Scientist: An aspartate in a loop of the target, a viral KTSC domain-containing protein, pairs with an arginine of our antibody Fv.

The target reads: MNKQEILNEFRKKQYFAFSFQKADGSVRYALGTNDNEYISKYWNPSKEGGYEEPEDVVRYFDVDANAWRSFRVDRFISMEPY

The starting Fv reads: VH: QVQLQQSGADLVRPGASVKLSCTASGFDLTGANMHWVKQRPEQGLEWIGRIIVLINLVKYAPKFQDKATLTADTSSNTAYLQLSSLTSEDTAVYYCGRNGQQSSWGQGTTLTVSS VL: DIVMTQSQKLMSTSVGDRVSITCKASQIVDDELAWYQQKPGQSPKPLIYLASNRHTGVPDRFTGSGSGTDFTLTINNVQSDDLADYFCLQNYDTPLTFGAGTKLELK

The predicted pose of the binder on its target:
């Protein structure tokens, strides 16, 4: 899947599960959210400096980390049920 | 004032089950990611699991997968840890808490499993 | 599982000193490292989240630093109230794992 297709899948639900391969070769089964009310409890946009996301990377708010995480587009495996 | 009030100390027999409680005040449990941790003097702190309360989604550490059950009751603002088939290895202090920027932890519940 | 190693089990210090407590992860955990303080008979008290951010109410003499695998909690101008056990916790991968702790005591 390309980056836009992944982002479209993430936007379908407020909470979304997926898998990707980490840099060390292992698989992460992640739970992300688009819920701004949830995110605002753990992250303040006014504290974020000039952050530029590479074209081949997707950023998501990880509910287990309560923080932003990212992964490479070419390491995406699949959307997961939860 | 944010608080997590845990149930009182308990003394139970091997083979039984116990349900420990953790009641939140000062915030709504519905929007919380609640964690449970076991502490023994020689073994240190061990993560049991967490529950994403809003969607009722639980993840367990592998060693607790068949021991622990995490639930929550949003109407009473209370999270629960149920431990089954108790043995002396389950004798510990158990904490509930939140991670990250909103971190807050309960006072702990001492569980003693004894013949 | 990610192993968190605190190589110093016990550290002796004096009031007014600067101490550094280290924590090493067995693999990269980015900045997903927290520090906790625990006194006897009490629950863990959060000090630092995301490697370097102080929790509300934590004095600025507590400083967290590091990323990747090597992390440090530095306590400047140690006070008698700082005598406790200190634990690191990684939140990068499940199961979440703690260091074994470092006890800070007076000389």
């Amino acid at each position: 899947m390309n980056k836009q297709e992944i982002l479209n899948e993430f936007r379908k639900k407020q909470y979304f599960a997926f898998s990707f391969q980490k840099a060390d070769g292992s698989v992460r089964y992640a739970l992300g959210t688009n819920d701004n009310e949830y995110i605002s409890k753990y992250w303040n946009p006014s504290k974020e400096g000039g952050y530029e996301e590479p074209e081949d990377v997707v950023r998501y708010f990880d509910v287990d980390a309560n923080a932003w995480r990212s992964f490479r587009v070419d390491r995406f495996i699949s959307m997961e049920p939860y | 004032q944010v608080q997590l009030q845990q149930s009182g100390a308990d003394l139970v027999r091997p083979g039984a089950s116990v349900k420990l409680s953790c009641t939140a005040s000062g915030f709504d449990l519905t929007g919380a990611n609640m964690h449970w941790v076991k502490q023994r003097p020689e073994q240190g702190l061990e993560w049991i699991g967490r529950i994403i309360v809003l969607i009722n989604l639980v993840k367990y550490a592998p060693k607790f997968q068949d021991k622990a059950t995490l639930t929550a009751d949003t109407s009473s603002n209370t999270a629960y840890l149920q431990l089954s088939s108790l043995t002396s290895e389950d004798t510990a202090v158990y904490y509930c808490g939140r991670n990250g920027q909103q971190s807050s932890w309960g006072q702990g519940t001492t569980l003693t499993v004894s013949s | 599982d990610i192993v968190m190693t605190q190589s110093q089990k016990l550290m002796s210090t004096s009031v007014g000193d600067r101490v550094s407590i280290t924590c090493k992860a067995s693999q990269i955990v980015d900045d997903e490292l927290a520090w906790y303080q625990q006194k006897p008979g009490q629950s863990p008290k959060p000090l630092i989240y995301l490697a370097s951010n102080r929790h509300t109410g934590v004095p600025d003499r507590f400083t967290g630093s590091g990323s990747g695998t090597d992390f440090t909690l530095t306590i400047n101008n140690v006070q008698s109230d700082d005598l406790a056990d200190y634990f690191c916790l990684q939140n990068y991968d499940t199961p979440l794992t703690f260091g074994a702790g470092t006890k800070l005591e007076l000389k």

How does the antibody sit around that aspartate?

Colleague: Structures and binding effects here are all computed, with none measured. Numbering is sequential along each chain; H: and L: mark heavy and light chain residues, and target residues have no prefix. The aspartate, D64, meets H:R50. CDR-H2 covers the hydrophobic Y15, L31 and V63, while the light chain faces the basic K22, R28 and R69.

Scientist: What does H:I55->L do? That CDR-H2 isoleucine rests against Y15.

Colleague: The modelled interaction gets stronger, so this candidate becomes the baseline. Leucine still rests on Y15, although L:N91 loses a hydrogen bond to the D64 backbone. Branching farther from the main chain may suit the ring better.

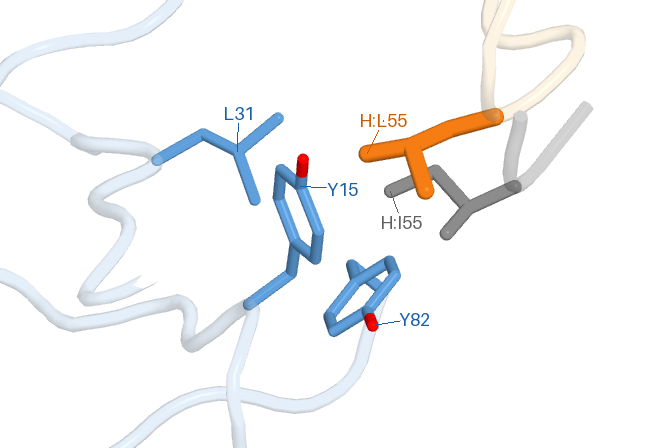
H:I55->L beside Y15, L31 and Y82, with the old side chain gray, the new one orange and target residues blue. The close-ups each come from a single predicted structure, whose polar contacts are dashed; the discussion ignores those that don't recur across predictions.

Scientist: And H:N33->M with H:I52->L? The CDR-H1 asparagine hydrogen-bonds to the V63 backbone, and the CDR-H2 isoleucine packs against V63.

Colleague: Together they make the modelled interaction much weaker, and no reliable pose emerges. Methionine cannot donate that hydrogen bond and leucine changes the packing shape, but their effects cannot be separated.

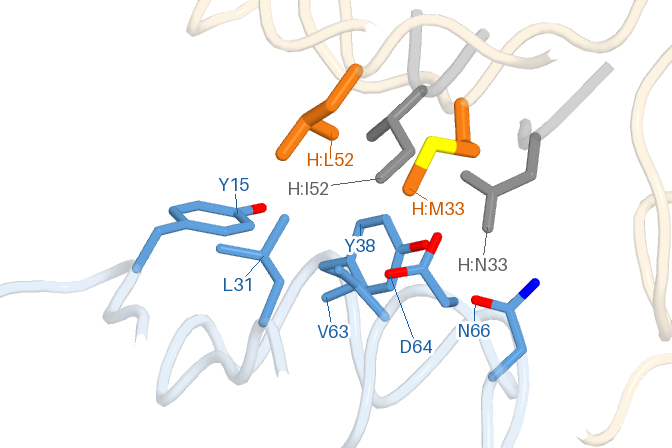
H:N33->M and H:I52->L near Y15, L31, Y38, V63 and D64.

Scientist: H:G31 in CDR-H1 only grazes Y38, K41 and Y42. What about H:G31->T?

Colleague: The modelled interaction is essentially unchanged, and glycine stays. Threonine merely brushes E37, Y38 and Y42, and new hydrogen bonds from H:N99 to D64 and N66 bring no net gain.

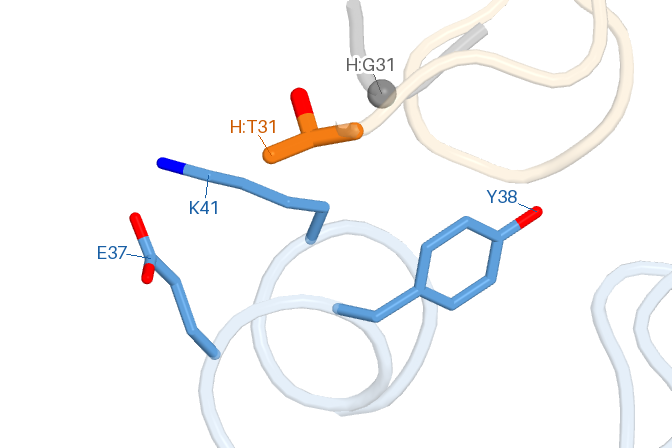
H:G31->T with E37, Y38 and K41.

Scientist: Suppose H:I52->D replaces the isoleucine lying against V63.

Colleague: That leaves a far weaker modelled interaction, with no dependable placement. Burying a carboxylate against valine, close to the acidic D64, is probably costly.

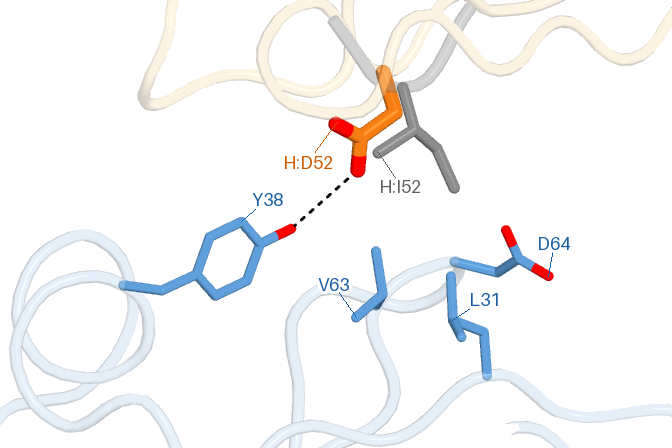
H:I52->D among L31, Y38, V63 and D64.

Scientist: Back at the leucine on Y15, how does H:L55->V fare?

Colleague: The modelled interaction weakens sharply, and the pose becomes uncertain. Valine is a carbon shorter than leucine or isoleucine and may not reach the ring well.

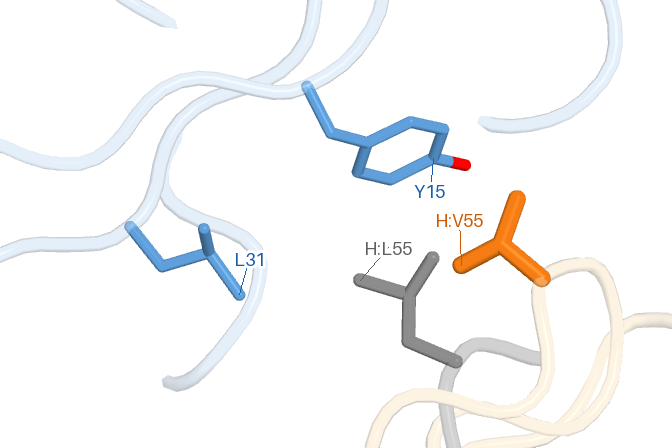
H:L55->V next to Y15 and L31.

Scientist: This candidate combines H:L57->W and L:E32->D. The CDR-H2 leucine touches Y82, and the CDR-L1 glutamate forms a salt bridge with R69.

Colleague: The modelled interaction comes out weaker. Tryptophan touches both L31 and Y82, and aspartate keeps the bridge, so the contacts don't explain the decline or single out either mutation.

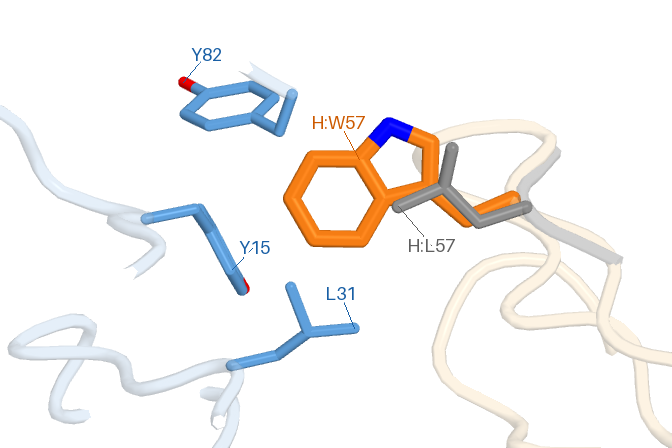
H:L57->W with Y15, L31 and Y82.

Scientist: L:D93 in CDR-L3 makes salt bridges to K22 and R28. What happens with L:D93->Q?

Colleague: The modelled interaction is much weaker, without a trustworthy pose. Glutamine is polar but neutral, which suggests these two basic residues need a countercharge.

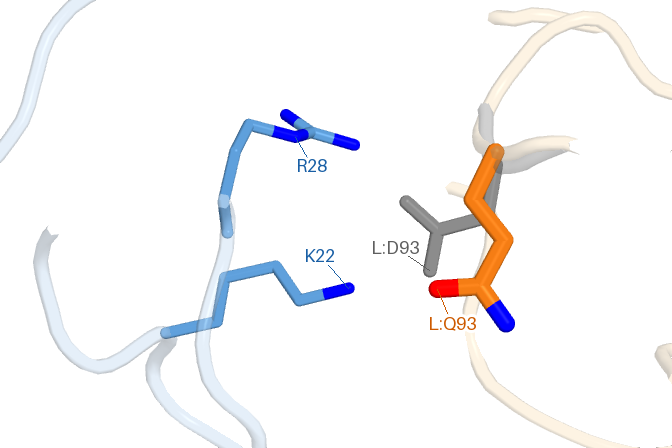
L:D93->Q laid onto the earlier design's pose, by K22 and R28.

Scientist: And H:N33->K, at the asparagine bonded to the V63 backbone?

Colleague: No convincing pose forms, and the modelled interaction gets far weaker. Lysine could in principle pair with D64, but like methionine it may be too long for a spot that suits a compact amide.

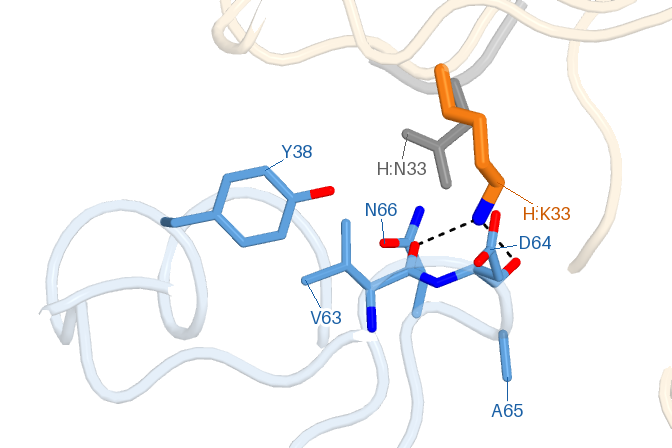
H:N33->K near Y38, V63, D64, A65 and N66.

Scientist: What of H:Q101->L plus L:Q27->R? The first glutamine, in CDR-H3, skims Y42; the second, in CDR-L1, skims D24.

Colleague: The pair greatly weakens the modelled interaction and leaves the placement unsettled. Such light contacts don't explain that. Arginine near the basic K22 could be unfavorable, but neither mutation is isolated.

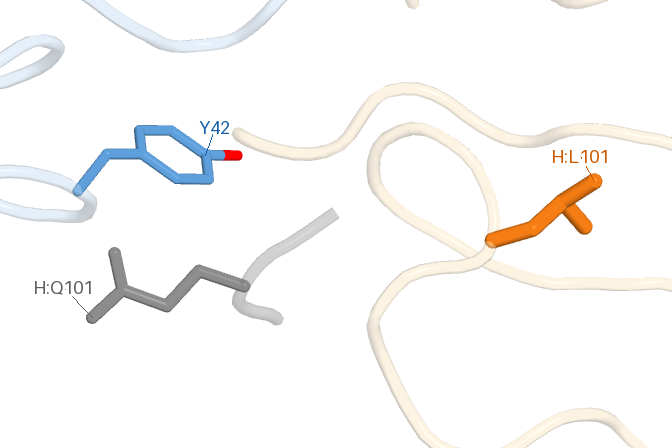
H:Q101->L laid onto the earlier design's pose, beside Y42.

Scientist: How about L:E32->V, at the glutamate paired with R69?

Colleague: It strengthens the modelled interaction and joins the baseline. Valine packs against A65 and R69, while L:N91 loses its bond to R69. Elsewhere H:N33 gains contact with Y38, H:I52 with L31, and H:N99 with N66. Covering alanine and the arginine's hydrocarbon stem may be worth more than an exposed salt bridge.

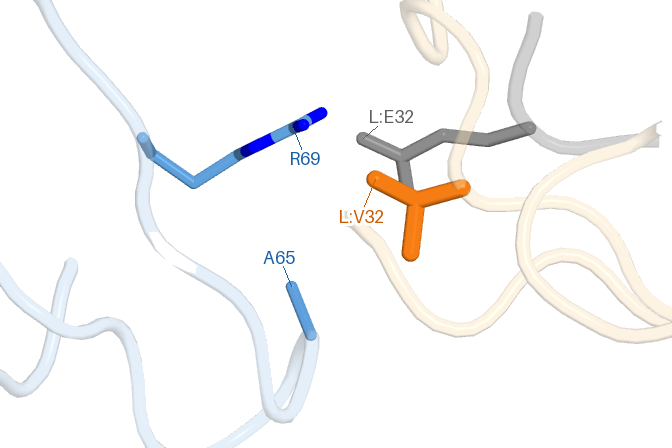
L:E32->V with A65 and R69.

Scientist: Now take H:G31->T with H:V58->P. The glycine lightly touches Y38 and K41, and the CDR-H2 valine makes no lasting target contact.

Colleague: The modelled interaction grows stronger, and both mutations carry forward. Threonine packs against E37 and K41 on the target's helix, H:N33 gains a hydrogen bond to D64, and H:I52 reaches Y15. Proline stays off the target but might stiffen its loop. Threonine alone made no difference on an earlier baseline, so the credit remains unassigned.

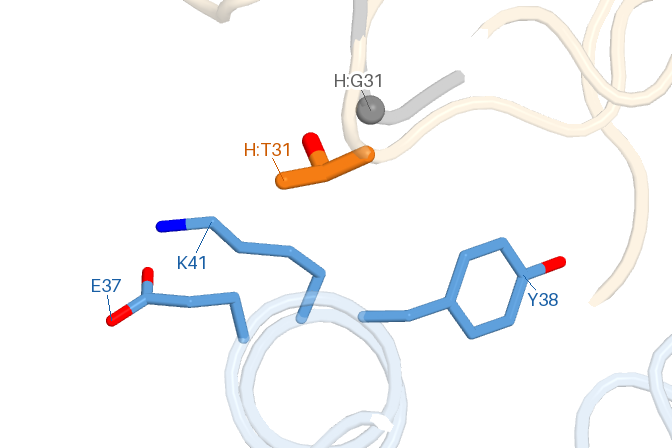
H:G31->T against E37, Y38 and K41.

Scientist: In this baseline, L:I28 of CDR-L1 packs against K22, A23 and D24, and its backbone bonds to K22 and D24. What does L:I28->T give?

Colleague: A much weaker modelled interaction. Threonine holds no steady contact, and several heavy chain contacts vanish, even as H:K59 and L:T94 reach D64. The larger, nonpolar isoleucine probably anchors this loop so that its backbone can bond.

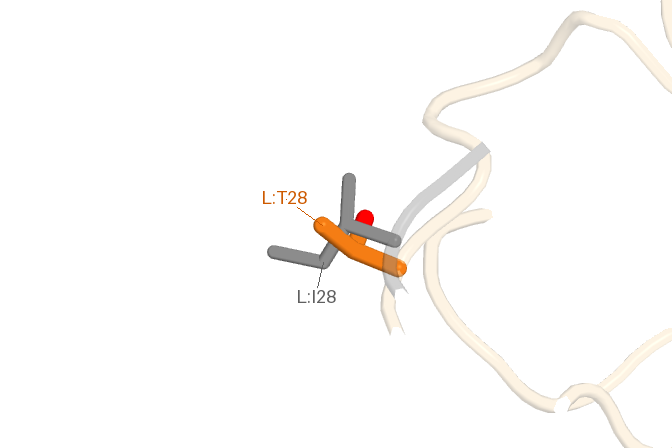
L:I28->T with the old binder laid onto the new pose, where no target residue is close enough to draw.

Scientist: Consider H:I52->D with L:Y92->E. The isoleucine now touches Y15, L31 and V63; the CDR-L3 tyrosine lies on K22 and R28, its backbone bonded to R28.

Colleague: The modelled interaction becomes far weaker, with no credible pose. The aspartate was already damaging alone on an earlier baseline, so this says little about the glutamate.

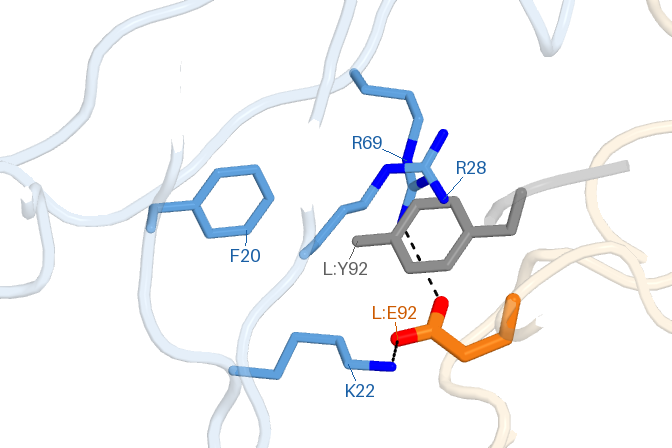
L:Y92->E near F20, K22, R28 and R69.

Scientist: H:N99 in CDR-H3 bonds to N66 through its backbone. What follows from H:N99->S?

Colleague: A large weakening of the modelled interaction. Serine keeps that bond and adds another to N66, and H:L54 meets Y15. However, H:T31 loses E37, H:I52 loses Y15 and L:N91 loses D64, so the shorter side chain may shift how the antibody sits.

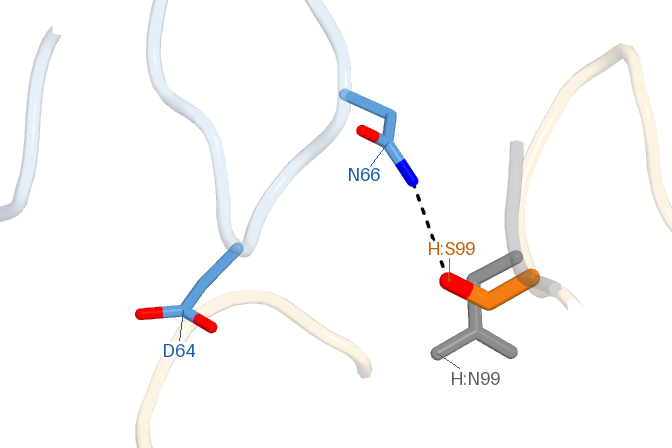
H:N99->S with D64 and N66.

Scientist: And L:Y92->H, changing the ring that lies on K22 and R28?

Colleague: The modelled interaction ends up much weaker. Histidine hydrogen-bonds to R28 and R69 and packs on R69, but gives up tyrosine's packing, while heavy chain contacts rearrange. A broad aromatic face probably suits those long basic side chains better.

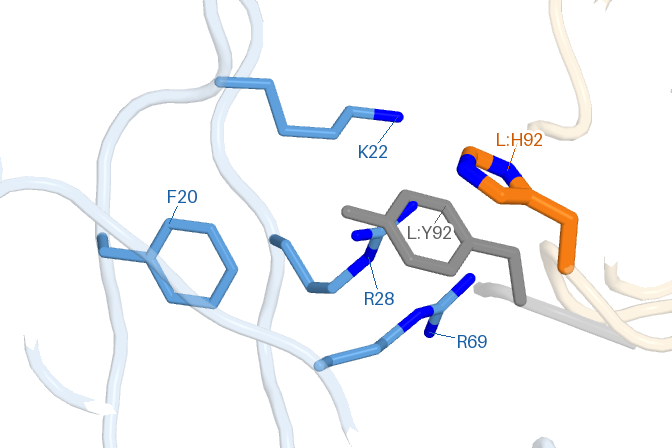
L:Y92->H among F20, K22, R28 and R69.

Scientist: Which design is best overall?

Colleague: The one carrying H:G31->T, H:I55->L, H:V58->P and L:E32->V. Its modelled interaction is far stronger than the start's, and its predicted interface is moderately confident.

Its sequence reads: VH: QVQLQQSGADLVRPGASVKLSCTASGFDLTTANMHWVKQRPEQGLEWIGRIIVLLNLPKYAPKFQDKATLTADTSSNTAYLQLSSLTSEDTAVYYCGRNGQQSSWGQGTTLTVSS VL: DIVMTQSQKLMSTSVGDRVSITCKASQIVDDVLAWYQQKPGQSPKPLIYLASNRHTGVPDRFTGSGSGTDFTLTINNVQSDDLADYFCLQNYDTPLTFGAGTKLELK

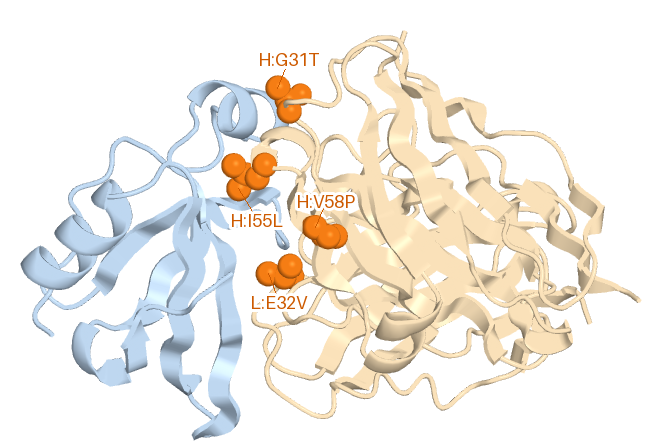
The whole final complex, with the target pale blue, the binder pale orange and side chains that differ from the start as orange spheres.

Scientist: So what does this target want from a binder?

Colleague: The predictions favor nonpolar side chains of the right shape: H:I52 and H:L55 on the patch formed by Y15, L31 and V63, L:V32 against A65 and R69, and L:I28 along K22 to D24. Around V63 to N66 they favor asparagines at H:N33 and H:N99, with H:R50 paired to D64 throughout the retained designs' starting and final poses. K22 and R28 suit both the aromatic L:Y92 and the acidic L:D93. The predictions disfavor an acid at H:I52, long side chains at H:N33, neutralizing L:D93, and shrinking H:L55, H:N99, L:I28 or L:Y92, even where a smaller residue offers extra hydrogen bonds.